User: A lone phenylalanine is the only aromatic residue at this site on antibiotic biosynthesis monooxygenase from Chloroflexota, and I have a nanobody design against it.

The target is: MPAYGCYVKFTTQPGQRDALVEHLLSAAAFIEKAAGCELYIINTSPTEPESVWVTEVWRSQEEHDASLTIEGAQAAIKQVLPLLAGSPEKIDVLPVGGKGLSLA

The starting nanobody is: QVQLQESGGGLVQAGGSLRLSCTVSGRSLGPYVLGWFRQAAGKGREFVAAMRWATSDTYHTDSVKGRFTISKDSAKNTMYLQMNSLKPEDTAVYYCAHEKSIAQMVLNRPKNNWGQGTQVTVSS

Structure prediction before any mutation:
């Protein structure tokens, strides 16, 4: 199975970036233990004060998709949605190699 | 196989109201989240609001705060979006969709299981 990766951009209402980061870090504690999670990093932007990016690598897309059905992930999205200025943006990628990958 | 049919769009002046309907056939809705998305010309589809069918719990972004209300009629297998205080920036094609999880609905690419959409045009 090919590895799966994505970049997710959240854009918040003014003043809500740090609250979003706290919710995402809390969710990350559950997500990083999910089967197939290889990398899950929450990033702020040096130039866009309301933007938060998540960098993800998963062993497979199927395992990533399954992680979105767990109760902790759904609870986190419920808390996150009111902070957002619009829909999250997502770019899907297929990791092919590089430092930091532990592919089975 | 689930079929979705949107209706209720139209032309309205700023400040006006419309109610959109999404009628669902072909499946029991109990385990599902139903949601509304919209797509303005030249833009991608964006999430508007959703409801977990079994509990009627709702989910929304701040962009429609206080103006849009999502509801259902279980006997008719129909979800509604009541849109009040409409603005020109609400002009879009509105689509309904279903997923088993709010996280999948908001974060995943939508699967190709949408209705045909209904046009809402808000004139100034």
């Amino acid at each position: 199975m090919p590895a799966y990766g994505c970049y997710v951009k959240f854009t918040t209402q003014p003043g809500q970036r740090d609250a979003l980061v706290e919710h995402l870090l809390s969710a990350a504690a559950f997500i990083e233990k999910a089967a197939g999670c290889e990398l899950y990093i929450i990033n702020t932007s040096p130039t866009e004060p309301e933007s938060v990016w998540v960098t993800e690598v998963w062993r497979s897309q199927e395992e990533h998709d399954a992680s979105l059905t767990i109760e902790g992930a759904q609870a986190a999205i419920k808390q996150v949605l009111p902070l957002l200025a619009g829909s999250p943006e997502k770019i899907d990628v297929l990791p092919v190699g590089g430092k930091g990958l532990s592919l089975a | 196989q689930v079929q979705l049919q949107e209706s209720g769009g139209g032309l309205v002046q700023a400040g006006g109201s419309l109610r959109l309907s999404c009628t669902v056939s072909g499946r029991s809705l109990g385990p599902y989240v139903l949601g509304w998305f919209r797509q303005a010309a030249g833009k991608g589809r964006e999430f508007v609001a959703a409801m977990r069918w079994a509990t009627s719990d709702t989910y929304h972004t701040d962009s429609v705060k206080g103006r849009f209300t999502i509801s259902k009629d279980s006997a008719k297998n129909t979800m509604y979006l009541q849109m009040n205080s409409l603005k020109p920036e609400d002009t879009a094609v509105y689509y309904c969709a279903h997923e088993k999880s709010i996280a999948q609905m908001v974060l995943n690419r939508p699967k190709n299981n949408w209705g045909q959409g209904t046009q809402v045009t808000v004139s100034s």

How do they meet?

Reply: The nanobody's CDR3 lies against the target's helical residues L68, Q74 and I77 and reaches F10 on a strand, while CDR2 and the framework cover L81. Numbering is sequential along each chain, not an antibody scheme. Substituted positions belong to the binder, and the residues they touch to the target. Every structure and effect here comes from a model, with no experimental test.

User: Take K100T+S101F in CDR3. K100 only grazes Q74, while S101 hydrogen-bonds to the L68 backbone and touches T69 and Q74.

Reply: Predicted affinity decreases sharply, and no reliable pose emerges. Phenylalanine cannot make serine's side-chain hydrogen bond and may be too bulky, though either substitution could be responsible.

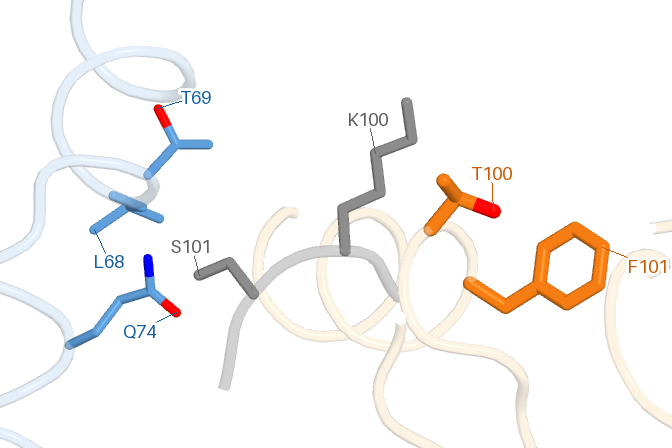
K100T+S101F is overlaid on the starting pose near L68, T69 and Q74, with old side chains gray, new ones orange and target residues blue. Throughout, dashed lines are the polar contacts of just the one model drawn; the text goes by what most predictions agree on, which may be fewer bonds.

User: What about Y59K+A103I? Y59 in CDR2 rests on K78 and L81, and A103 in CDR3 on L68.

Reply: The mutant scores far below the starting design, with no dependable placement. Lysine would bring positive charge beside K78, and isoleucine may crowd L68.

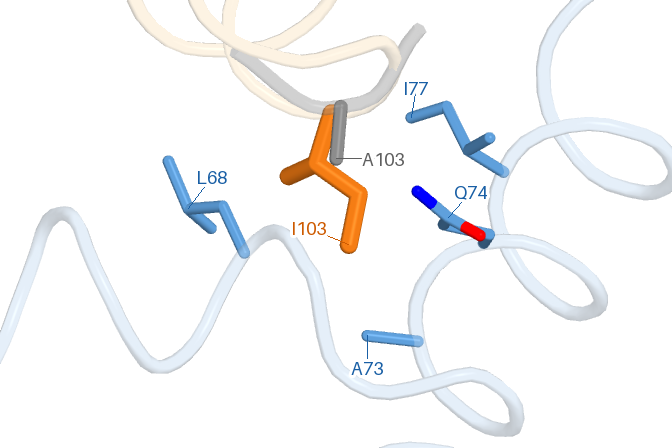
A103I is shown with L68, A73, Q74 and I77.

User: And Q104L, where the CDR3 glutamine lies against L68?

Reply: Predicted affinity increases, and this mutant becomes the incumbent. Leucine contacts D65, L68 and T69, probably offering L68 a better nonpolar partner than the amide does. Elsewhere, binder D62 gains a hydrogen bond to Q13, and S101 loses touch with T69.

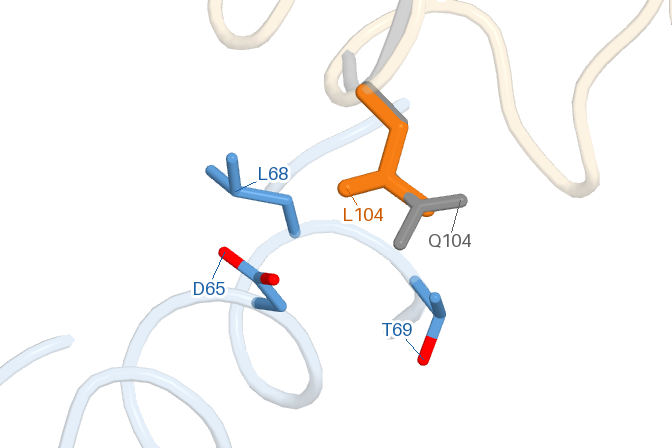
Q104L is shown with D65, L68 and T69.

User: How does A103L fare? The alanine now touches L68 and A73.

Reply: The predicted effect is strongly negative, and the model cannot settle on a complex. As the only substitution, leucine carries the blame: the space beside these helical residues seems too tight for it.

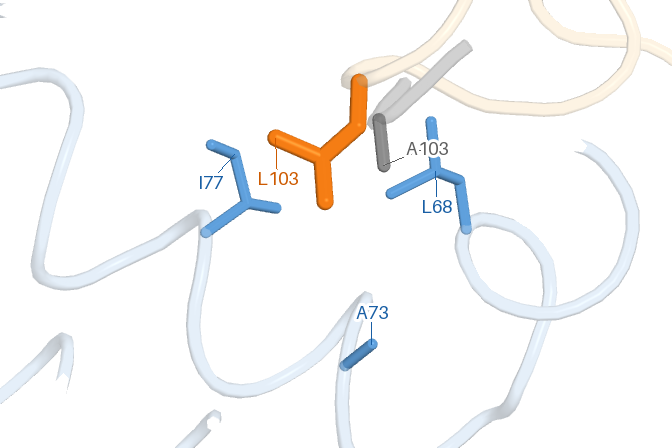
A103L is shown with L68, A73 and I77.

User: A103T+L107F changes that alanine along with the CDR3 leucine that contacts F10, L68, I77 and P88. What happens?

Reply: It scores far below the incumbent and has no trustworthy pose. Threonine adds a polar branch in close quarters, and a rigid ring may fit the hydrophobic patch less well than leucine.

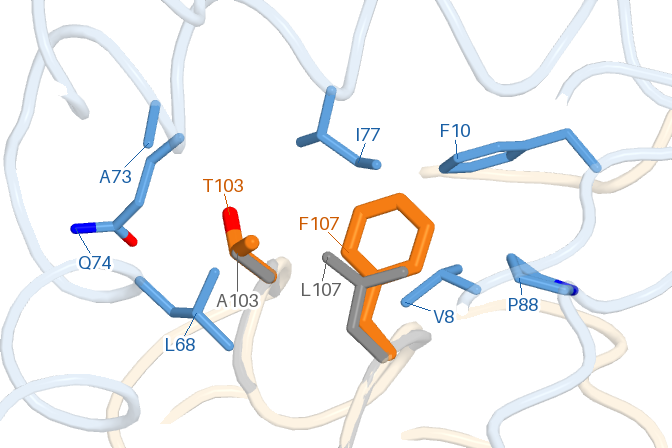
A103T+L107F is shown with surroundings that include F10, L68, A73, I77 and P88.

User: What of Y59W+S101R? Y59 lies on K78 and L81, while S101 bonds to the L68 backbone and touches Q74.

Reply: Predicted affinity decreases steeply, leaving the binding mode uncertain. Both side chains grow, and arginine seems unlikely to reproduce serine's short-range hydrogen bond.

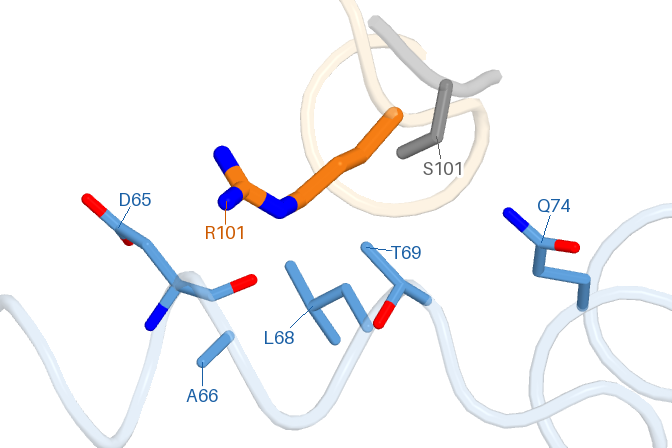
S101R is shown with D65, L68, T69 and Q74.

User: Consider I102S+L104Y. In CDR3, I102 leans on Q74 and I77, and L104 on D65, L68 and T69.

Reply: This one falls far below the incumbent, without a credible docking position. Serine gives up nonpolar surface and tyrosine adds bulk, but their effects cannot be separated.

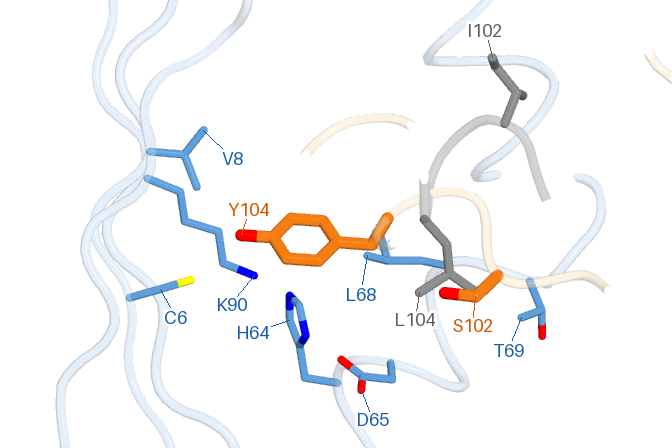
I102S+L104Y is overlaid on the incumbent's pose near D65, L68, T69 and K90.

User: And I102M+A103M, at the neighbors touching Q74 and I77, and L68 and A73, respectively?

Reply: The predicted effect is negative, and the pose shifts. M102 meets L81, while M103 reaches F10, L68, I77 and L81. Binder D57 gains a salt bridge to K78 and V106 touches S87, but framework F47 loses L81 and its backbone bond to S87, and Y59 leaves K78. The long methionines seem to find room by displacing the nanobody.

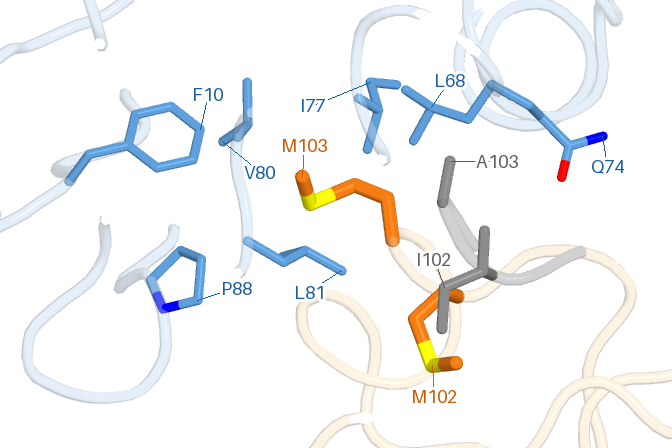
I102M+A103M is shown with F10, L68, Q74, I77 and L81.

User: How about L104I+L107K? L104 covers D65, L68 and T69, and L107 covers F10, L68, I77 and P88.

Reply: Predicted affinity decreases greatly, and no pose is convincing. Burying lysine's charge in a hydrophobic patch is a likely cost, although isoleucine's different branching could also matter.

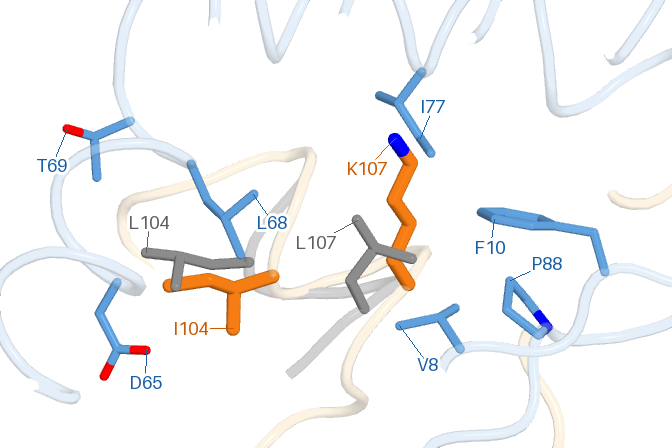
L104I+L107K is overlaid on the incumbent's pose near F10, D65, L68, I77 and P88.

User: What does V33A+I102V do? V33 in CDR1 has no steady target contact, and I102 touches Q74 and I77.

Reply: It scores far above the incumbent and replaces it, keeping L104. A33 still makes no lasting contact, while V102 forms a backbone hydrogen bond with Q74. In CDR2, R52 trades its bond to Q74 for a salt bridge to E71, D57 pairs with K78, and T58 gains a backbone bond to K78. S101 loses Q74 and L104 loses T69. Smaller side chains may let the loops settle closer, but neither substitution can be credited alone.

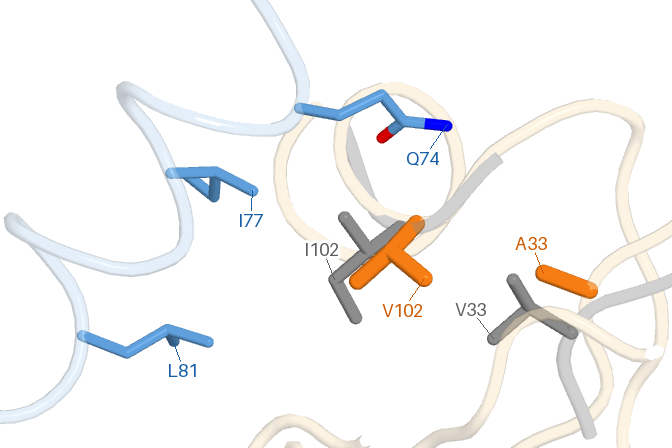
V33A+I102V is shown with Q74, I77 and L81.

User: Now A103G+L107E. A103 touches L68, A73 and I77 and has a backbone bond with Q74, while L107 still sits on the F10 patch.

Reply: The predicted effect is heavily negative, with no well-defined complex. Glycine removes the contacting methyl and may loosen the loop, while glutamate puts charge against nonpolar residues.

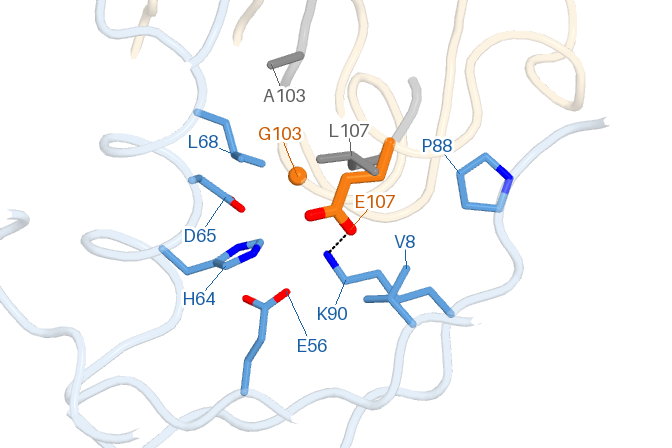
A103G+L107E is shown with V8, D65, L68, P88 and K90.

User: And E99Q, at a CDR3 residue with no steady hold on the target?

Reply: Predicted affinity decreases drastically, and the pose becomes unreliable. Target contacts do not explain this. The glutamate's charge might support the loop's own shape.

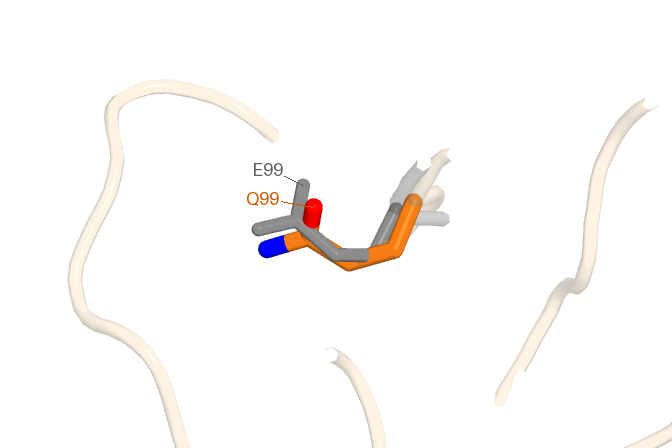
E99Q is shown with no target residue close enough to draw.

User: What about D57N+S101D? D57 forms the salt bridge with K78, and S101 bonds to the L68 backbone and touches T69.

Reply: The mutant lands far below the incumbent, in a different pose. N57 hydrogen-bonds to target E62, and D101 pairs with K90 but sits near the like charges of D65 and D92. Giving up two polar anchors together may be what releases the previous arrangement.

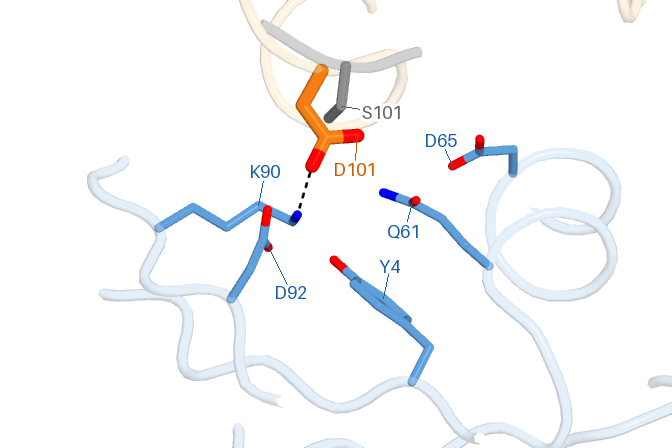
S101D is shown near D65, K90 and D92, with the incumbent overlaid on the mutant's pose.

User: D57N+L104W changes the same K78 partner, plus the leucine on D65 and L68. How does it do?

Reply: Its predicted effect is severely negative, and the model finds no firm placement. Asparagine cannot form the salt bridge, and tryptophan may be too large beside L68.

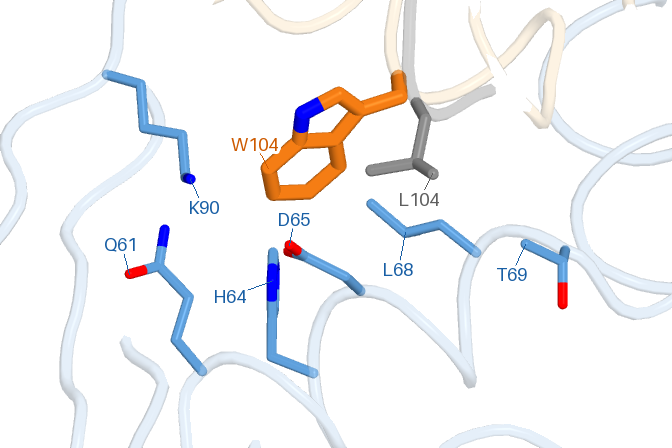
L104W is overlaid on the incumbent's pose near H64, D65, L68 and T69.

User: Take Y59H+L104K. Y59 now spans I77, K78 and L81, and L104 touches D65 and L68.

Reply: Predicted affinity decreases by a wide margin, with the pose unresolved. Both replacements are more polar and probably cover these hydrophobic residues less well, even though lysine could in principle pair with D65.

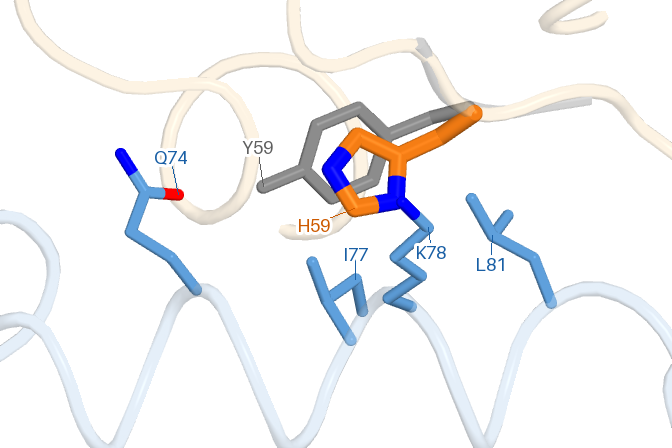
Y59H is overlaid on the incumbent's pose near Q74, I77, K78 and L81.

User: What about S101Y alone, at the serine contacting T69 and the L68 backbone?

Reply: It scores far below the incumbent, and the nanobody docks elsewhere. Y101 hydrogen-bonds to D18 and lies against it, V21, E22 and L25. The ring presumably cannot fit where serine makes its bond.

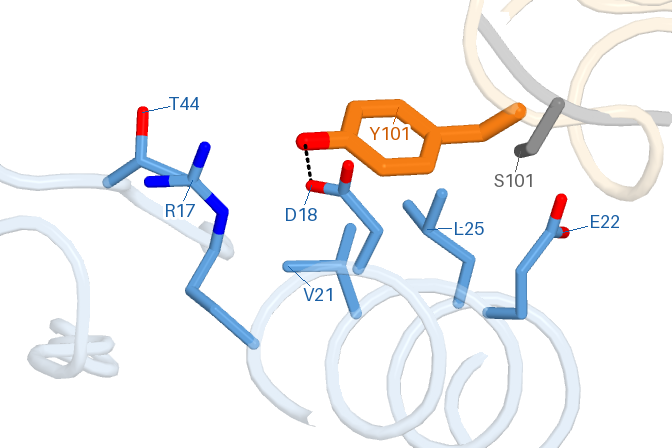
S101Y is shown near D18, V21, E22 and L25, with the incumbent overlaid on the mutant's pose.

User: And Y59F+A103Y? Y59 covers I77, K78 and L81, while A103 nestles among L68, A73, Q74 and I77.

Reply: The predicted effect is strongly negative, and no pose can be trusted. Given A103L, crowding by tyrosine is the likelier cause, so this says little about losing the hydroxyl of Y59.

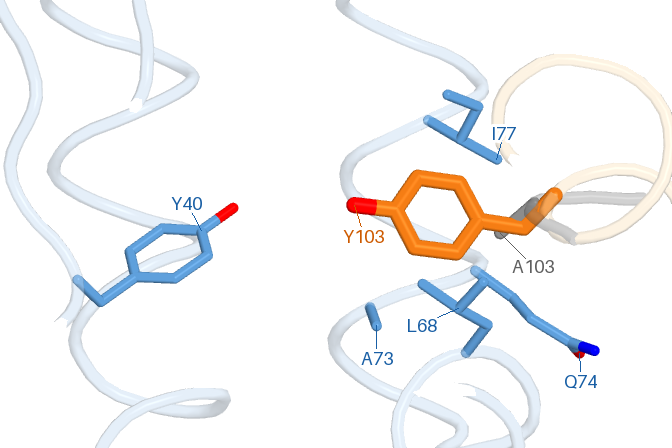
A103Y is shown with L68, A73, Q74 and I77.

User: How does R52D+R109Q fare? R52 has the salt bridge to E71, and R109 in CDR3 has no steady contact.

Reply: Predicted affinity increases, making this the incumbent. D52 has no lasting target contact, but Q109 hydrogen-bonds to S87. Y59 adds contact with Q74, while binder N108 loses its bond to D65. The new bond may help, though the pair hides each substitution's share. The E71 salt bridge appears dispensable.

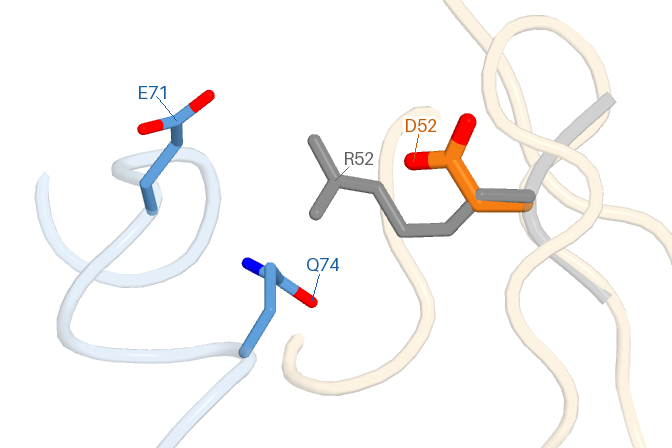
R52D is shown with E71 and Q74.

User: What about K100F+V102Y? K100 just brushes T69, and V102 has the backbone bond with Q74.

Reply: It scores far below the incumbent and lacks a reliable pose. Two added rings may keep the loop from approaching Q74, though either could suffice.

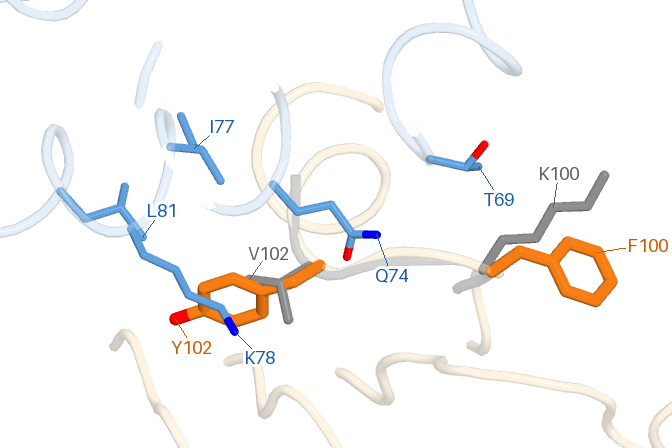
K100F+V102Y is overlaid on the incumbent's pose near T69, Q74, I77, K78 and L81.

User: Which design is best overall?

Reply: The one carrying V33A+R52D+I102V+Q104L+R109Q. It scores far above the start, and its interface is predicted with confidence.

Its sequence is: QVQLQESGGGLVQAGGSLRLSCTVSGRSLGPYALGWFRQAAGKGREFVAAMDWATSDTYHTDSVKGRFTISKDSAKNTMYLQMNSLKPEDTAVYYCAHEKSVALMVLNQPKNNWGQGTQVTVSS

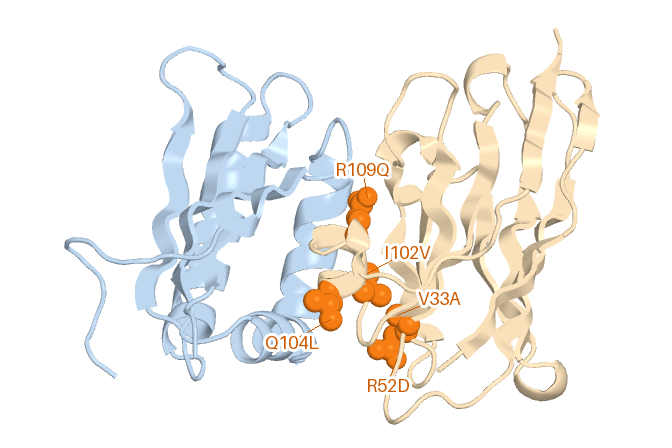
The whole final complex shows the target in pale blue, the binder in pale orange and the substituted side chains as orange spheres.

User: So what does this target want from a binder?

Reply: The predictions favor a compact CDR3 held close to the helical face. That means serine at 101 bonding to the L68 backbone, then valine at 102 and alanine at 103, both making backbone bonds with Q74. Medium-sized nonpolar residues follow: L104 on L68, V106 on I77, L81 and P88, and L107 on F10, L68 and P88.

Around that core, binder Y59 covers Q74, I77, K78 and L81, and F47 covers L81. Hydrogen bonds line the rim, from T58 to K78, from R45, F47 and Q109 to S87, and from K111 to Q61.

Single substitutions argue against tyrosine at 101, leucine at 103 and neutralizing E99, even though it has no steady target contact. With less certainty, because the evidence comes from pairs, the predictions also disfavor replacing Y59 or D57, aromatic rings at 102 or 104, and charge on the hydrophobic contacts at 104 and 107.